Side-chain replacements in a minibinder for the GRAM domain of myotubularin-related protein 9

A phenylalanine sits between a proline and a tyrosine in one loop of our target, the GRAM domain of bovine myotubularin-related protein 9. The binder is a 65-residue design with two helices. All structures and binding effects here are computed rather than measured.

Target sequence: AELIKTPRVDNVVLHRPFYPAVEGTLCLTGHHLILSSRQDNTEELWLLHSNIDAIDKRFVGPLGTIIIKCKDFRIIQLDIPGMEECLNIASSIEAL

Starting binder: NPRRRARDAAITRRFKRALVRNRALYARLYVLYAQDPNSPEFKRVLKEYQRVLKEYEALLEMLFQ

The two are predicted to dock like this:
Amino acid sequence: AELIKTPRVDNVVLHRPFYPAVEGTLCLTGHHLILSSRQDNTEELWLLHSNIDAIDKRFVGPLGTIIIKCKDFRIIQLDIPGMEECLNIASSIEAL
Amino acid sequence: NPRRRARDAAITRRFKRALVRNRALYARLYVLYAQDPNSPEFKRVLKEYQRVLKEYEALLEMLFQ
């Protein structure tokens, strides 16, 4: 249905423990949240929606941040340029 | 179907073992990272963590997708 979308947002910064931050394009599919980077030697993030335990949102001006708490104990952060884009992504994750 | 239930039970046991192993490796990574993120031990444990994480995700997909 139209309520299930594959949103795509450019210029998203991915933060993970033990890895340097990576800027890339965020895409949601029916099964995965995907962060793709054009940087050499960086592997895409593929995160199963079913592996997401909870998300939190944080805003500083126009910058939105989504904190993803995974069932596998990872804590992953996405910095999304734009409050509206961040809210749309968060809503999509919660719907999936 | 007894065969499907036995298979699902086996996958569930592997999933739980992978989760426990993953937690242990994650905790170890924190200690090693604080000591020296460029150490051979940290790099070796990080690779093992990545391998276990991929196995965990595959098992999760089998059980819940």

Each step replaces binder residues in the incumbent, the best design so far. The starting binder cannot be placed reliably on the target, so its contacts are unknown.

Step 1. Asparagine 22 goes to tyrosine and tyrosine 26 to methionine in helix 1, with glutamine 50 to methionine in helix 2. The predicted verdict is neutral for binding. Placement remains uncertain, and the starting design stays.

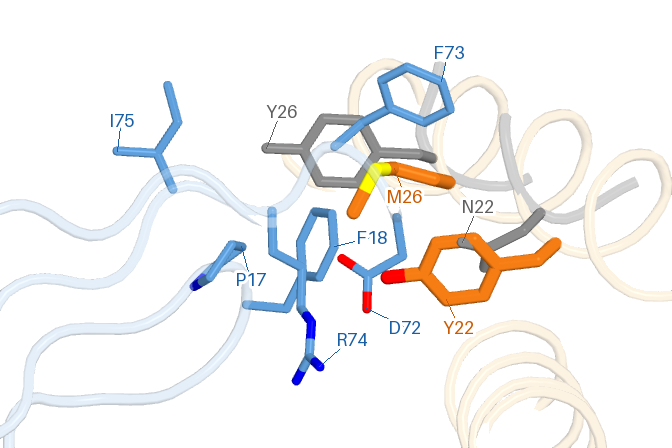
Asparagine 22 to tyrosine and tyrosine 26 to methionine, with old side chains gray, new ones orange, and target residues including Phe18 and Phe73 blue. Dashes in these pictures mark polar contacts in a single prediction; the text goes by what most predictions agree on, which may be fewer bonds.

Step 2. Helix 1 takes arginine 23 to glutamine and tyrosine 26 to tryptophan. The variant behaves as a compromised binder in the prediction and is dropped. Without a dependable pose, neither the lost charge nor the larger ring can be blamed.

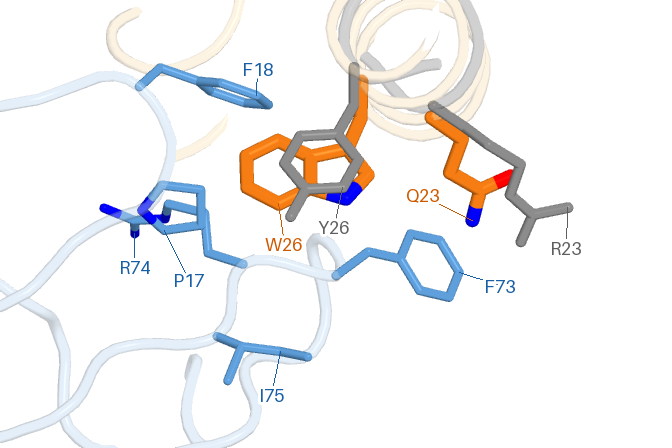
Arginine 23 to glutamine and tyrosine 26 to tryptophan, with target Phe18, Phe73 and Arg74.

Step 3. If the binder takes on leucine 46 to valine in helix 2, its engagement is predicted to be impaired, so Leu46 stays. Valine is shorter and less suited to helices, but there are no reliable contacts to support either explanation.

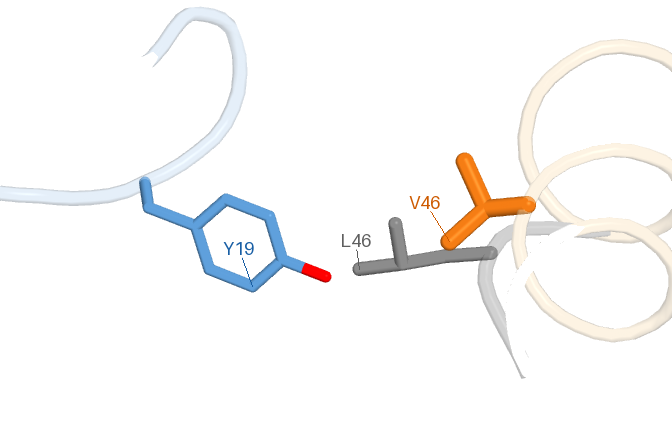
Leucine 46 to valine, with target Tyr19.

Step 4. Lysine 54 to histidine puts a mostly uncharged ring on helix 2. The computed effect is neutral for binding. The pose is still unresolved, and Lys54 is kept.

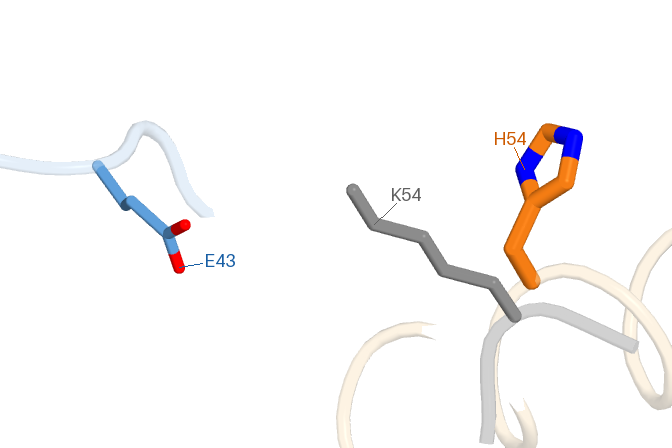
Lysine 54 to histidine, with target Glu43.

Step 5. Leucine 29 to valine in helix 1 joins tyrosine 56 to threonine and glutamate 57 to isoleucine in helix 2. The predicted verdict is destabilizing for binding, and none is kept. All three newcomers branch near the backbone, which may strain the helices, though no trustworthy pose shows the cause.

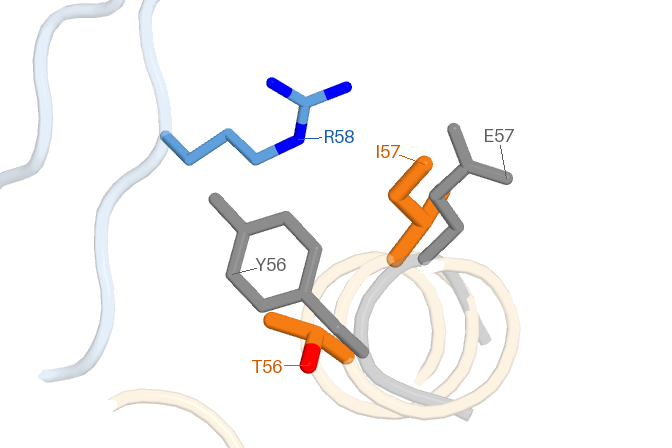
Tyrosine 56 to threonine and glutamate 57 to isoleucine, with target Arg58 and the old binder laid onto the new pose.

Step 6. Leucine 29 to valine now accompanies tyrosine 56 to arginine and leucine 60 to glycine, also in helix 2. The variant is modelled as a compromised binder and set aside. Glycine may loosen the helix, but placement is uncertain and the three effects cannot be separated.

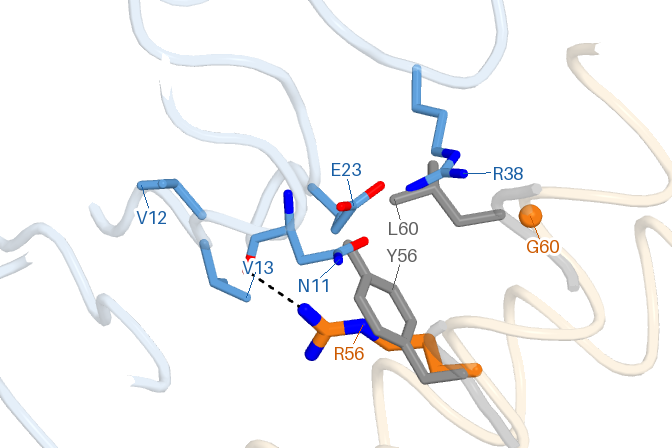
Tyrosine 56 to arginine and leucine 60 to glycine, with target Val13, Glu23 and Arg38 and the old binder overlaid on the new pose.

Step 7. If the binder takes on leucine 29 to alanine alone, its engagement is expected to be preserved. Trimming this side chain does not settle the pose, and the incumbent stands.

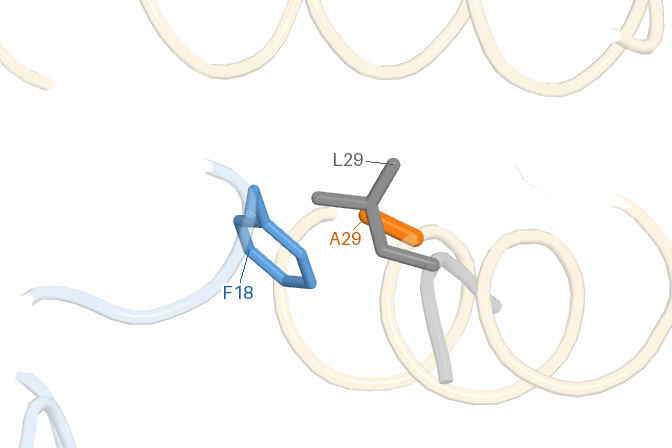
Leucine 29 to alanine, with target Phe18.

Step 8. Alanine 18 to valine adds a little bulk to helix 1. The computed effect is neutral for binding, again with no contacts to interpret. The binder keeps Ala18.

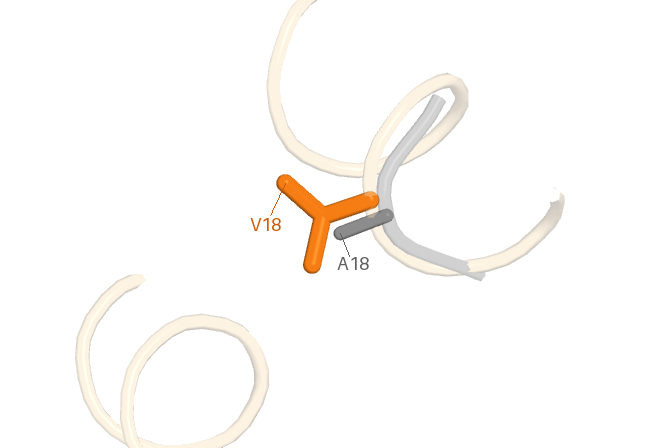
Alanine 18 to valine, with no target residue close enough to draw.

Step 9. Tyrosine 56 to glutamine exchanges an aromatic ring for a flexible amide. The predicted verdict is strongly stabilizing for binding, and this becomes the incumbent. The binder now has a defined pose, in which Gln56 only grazes target Asp72. So light a contact suggests that the benefit lies in removing an obstructive ring. Steps 5 and 6 also remove it, but their substitutes or companion replacements may cancel the gain.

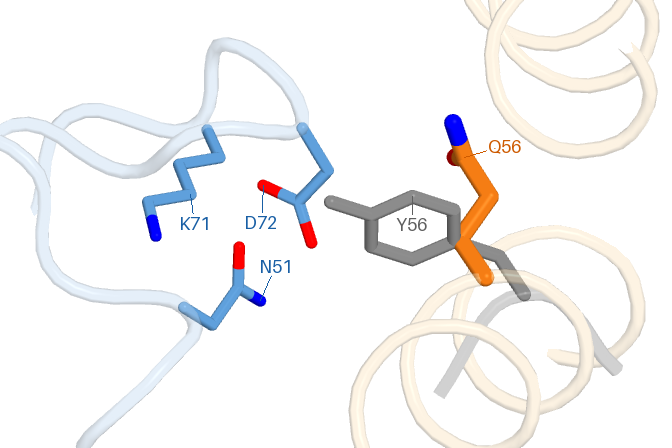
Tyrosine 56 to glutamine, with target Asn51, Lys71 and Asp72.

Step 10. Arginine 23, resting on target Phe73, goes to lysine, and phenylalanine 64, against target Ser50 at the end of helix 2, goes to glutamate. The variant behaves as an improved binder in the prediction, and both replacements carry forward. Lys23 still lies on Phe73, while Glu64 hydrogen-bonds to target His31 and Ser50. Binder Glu61 loses contact with target Leu48. A carboxylate plausibly suits this polar patch better than a ring, although neither replacement is tested alone.

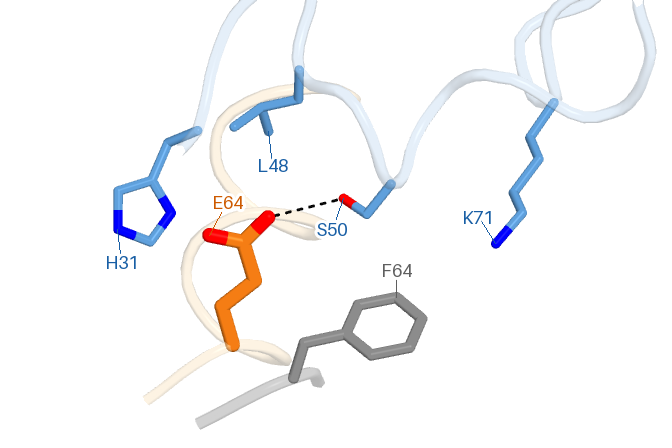
Phenylalanine 64 to glutamate, with target His31, Leu48 and Ser50.

Step 11. Phenylalanine 15 in helix 1 lies against target Lys71 and Asp72. If it changes to arginine, engagement is predicted to be severely impaired, so the incumbent stays. Arg15 merely brushes Lys71, and binder Glu64 loses its bond to target His31. Binder Lys54 gains a salt bridge with target Glu43, and binder Leu60 meets target Leu48 and Ser50, but these do not compensate. In this setting, arginine seems to give up the ring's packing without finding a partner of its own.

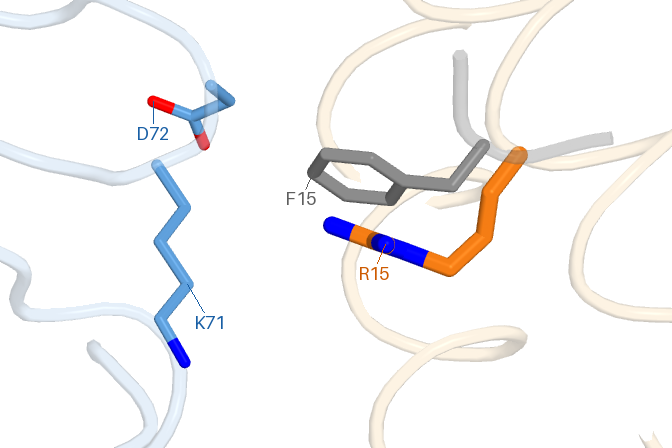
Phenylalanine 15 to arginine, with target Lys71 and Asp72.

Step 12. Asparagine 22, hydrogen-bonded to the backbone of target Asp72, goes to isoleucine, and tyrosine 26, packed against target Phe18, goes to glutamine. The computed effect is unfavorable for binding, and the pair is dropped. Both newcomers only skim the target. Binder Tyr30 and Tyr49 reach Phe18, and Lys54 pairs with target Glu43, but binder Phe15 loses its packing and Glu64 its bond to target His31. Trading firm contacts for glancing ones may explain the decline.

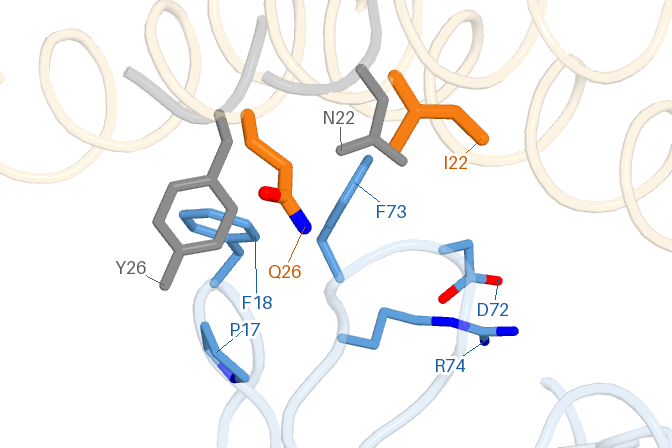
Asparagine 22 to isoleucine and tyrosine 26 to glutamine, with target Phe18, Asp72 and Phe73.

Step 13. Aspartate 36 goes to glycine in the binder's loop, glutamine 56 to tyrosine, and glutamate 64 to lysine. Asp36 has no lasting target contact, Gln56 presses on target Asp72, and Glu64 bonds to target His31 and Ser50. The predicted verdict is strongly destabilizing for binding, and the incumbent remains. The defined pose disappears. That fits an obstructive Tyr56, although the charge reversal and the loop change may contribute.

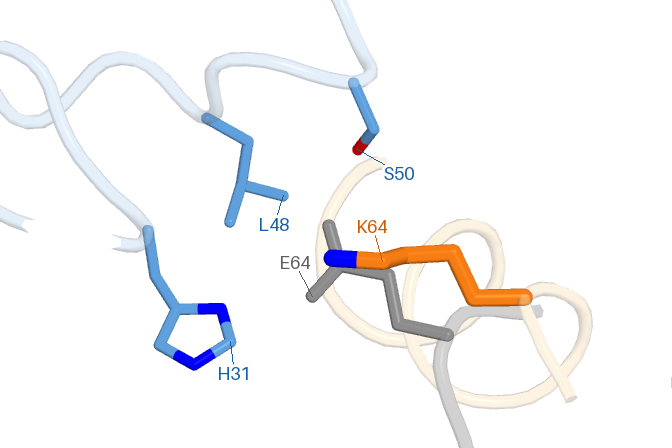
Glutamate 64 to lysine, with target His31, Leu48 and Ser50.

Step 14. Methionine 62, a helix 2 residue with no persistent target contact, goes to glutamate. The variant is modelled as equivalent to the incumbent and is not adopted. Glu62 finds no partner either, which probably explains the tolerance. Binder Glu61 regains target Leu48, while Glu64 lets go of target His31.

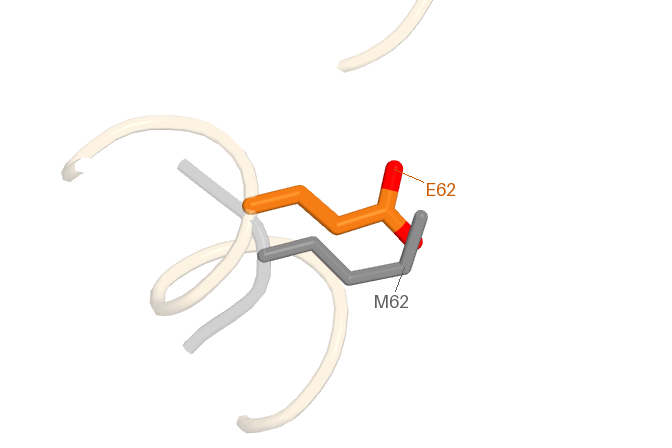
Methionine 62 to glutamate, with no target residue near enough to show.

Step 15. Phenylalanine 15 goes to arginine, tyrosine 26 to glutamine, and glutamine 56 to glycine. Beforehand, Phe15 touches target Lys71 and Asp72, Tyr26 target Phe18, and Gln56 target Asp72. If the binder takes on all three, its engagement is predicted to be slightly enhanced, making this the incumbent. Arg15 hydrogen-bonds to target Asn51. Gln26 packs against target Phe18 and Phe73 and bonds to the latter's backbone, while Gly56 has no stable contact. Binder Tyr30 gains target Pro17 and Phe18, and binder Tyr49 also reaches Phe18. The bonds from binder Asn22 to target Asp72 and from Glu64 to target His31 are lost. Two replacements from losing variants thus appear in a modest gain. Perhaps the room left by glycine lets the helices settle differently, but no variant isolates this.

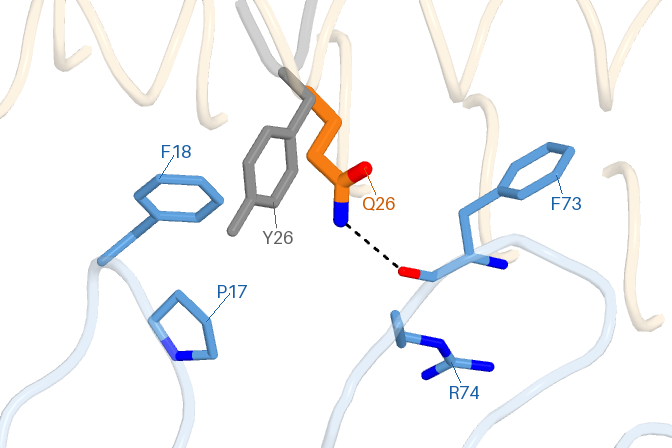
Tyrosine 26 to glutamine, with target Pro17, Phe18, Phe73 and Arg74.

Step 16. Arginine 15 goes to tryptophan, leucine 29 to alanine, and glutamate 64 to aspartate. The old residues contact target Asn51, Phe18 and Ser50, respectively. The computed effect is neutral for binding, so the incumbent holds. Trp15 leans on target Lys71, Ala29 still touches Phe18, and Asp64 keeps the Ser50 bond. Binder Leu46 and Gln50 gain packing with target Phe18 and Tyr19, respectively, while binder Gln26 leaves Phe18 and Lys54 loses its salt bridge. The gains and losses appear to balance.

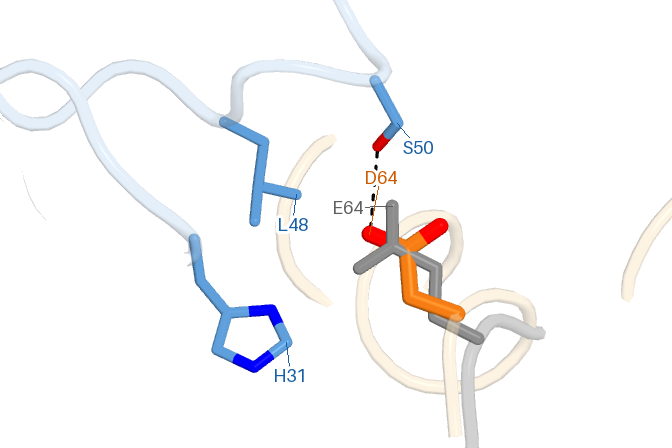
Glutamate 64 to aspartate, with target His31, Leu48 and Ser50.

The best design in this ranked series comes from step 15 and is predicted to bind far better than the start, with a well-defined interface. It differs from the start at Arg15, Lys23, Gln26, Gly56 and Glu64.

Final binder: NPRRRARDAAITRRRKRALVRNKALQARLYVLYAQDPNSPEFKRVLKEYQRVLKEGEALLEMLEQ

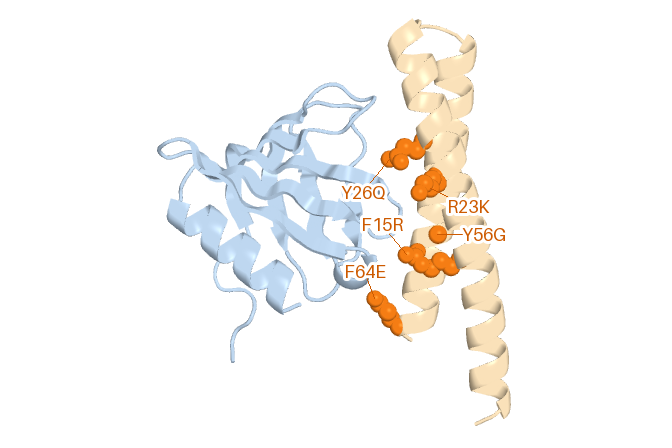
The final complex, with the target pale blue, the binder pale orange, and side chains that differ from the start as orange spheres.

The predictions favor a binder that surrounds target Phe18 with aromatic and aliphatic side chains, here Leu29, Tyr30, Tyr33, Phe42 and Tyr49, although alanine is tolerated at 29. Binder Leu46 and Gln50 meet the neighboring target Tyr19. The target stretch from Asp72 to Arg74 takes packing from binder Leu19, Lys23 and Leu53, plus a backbone hydrogen bond from Gln26.

Polar partners complete the modelled interface. Binder Glu57 forms a salt bridge with target Arg74 and hydrogen-bonds to target Asn51 and the Leu48 backbone, despite the like charge of target Asp72 nearby. Binder Leu60 and Glu61 cover Leu48, Lys54 pairs with target Glu43, and an acidic residue at binder position 64 suits target Ser50.

Above all, the predictions favor avoiding tyrosine at binder position 56, where the better designs carry glutamine or glycine. They also disfavor valine at 46, at least in the starting design. Arginine at 15 and glutamine at 26 come out ahead only together and alongside Gly56, so they are best treated as a set.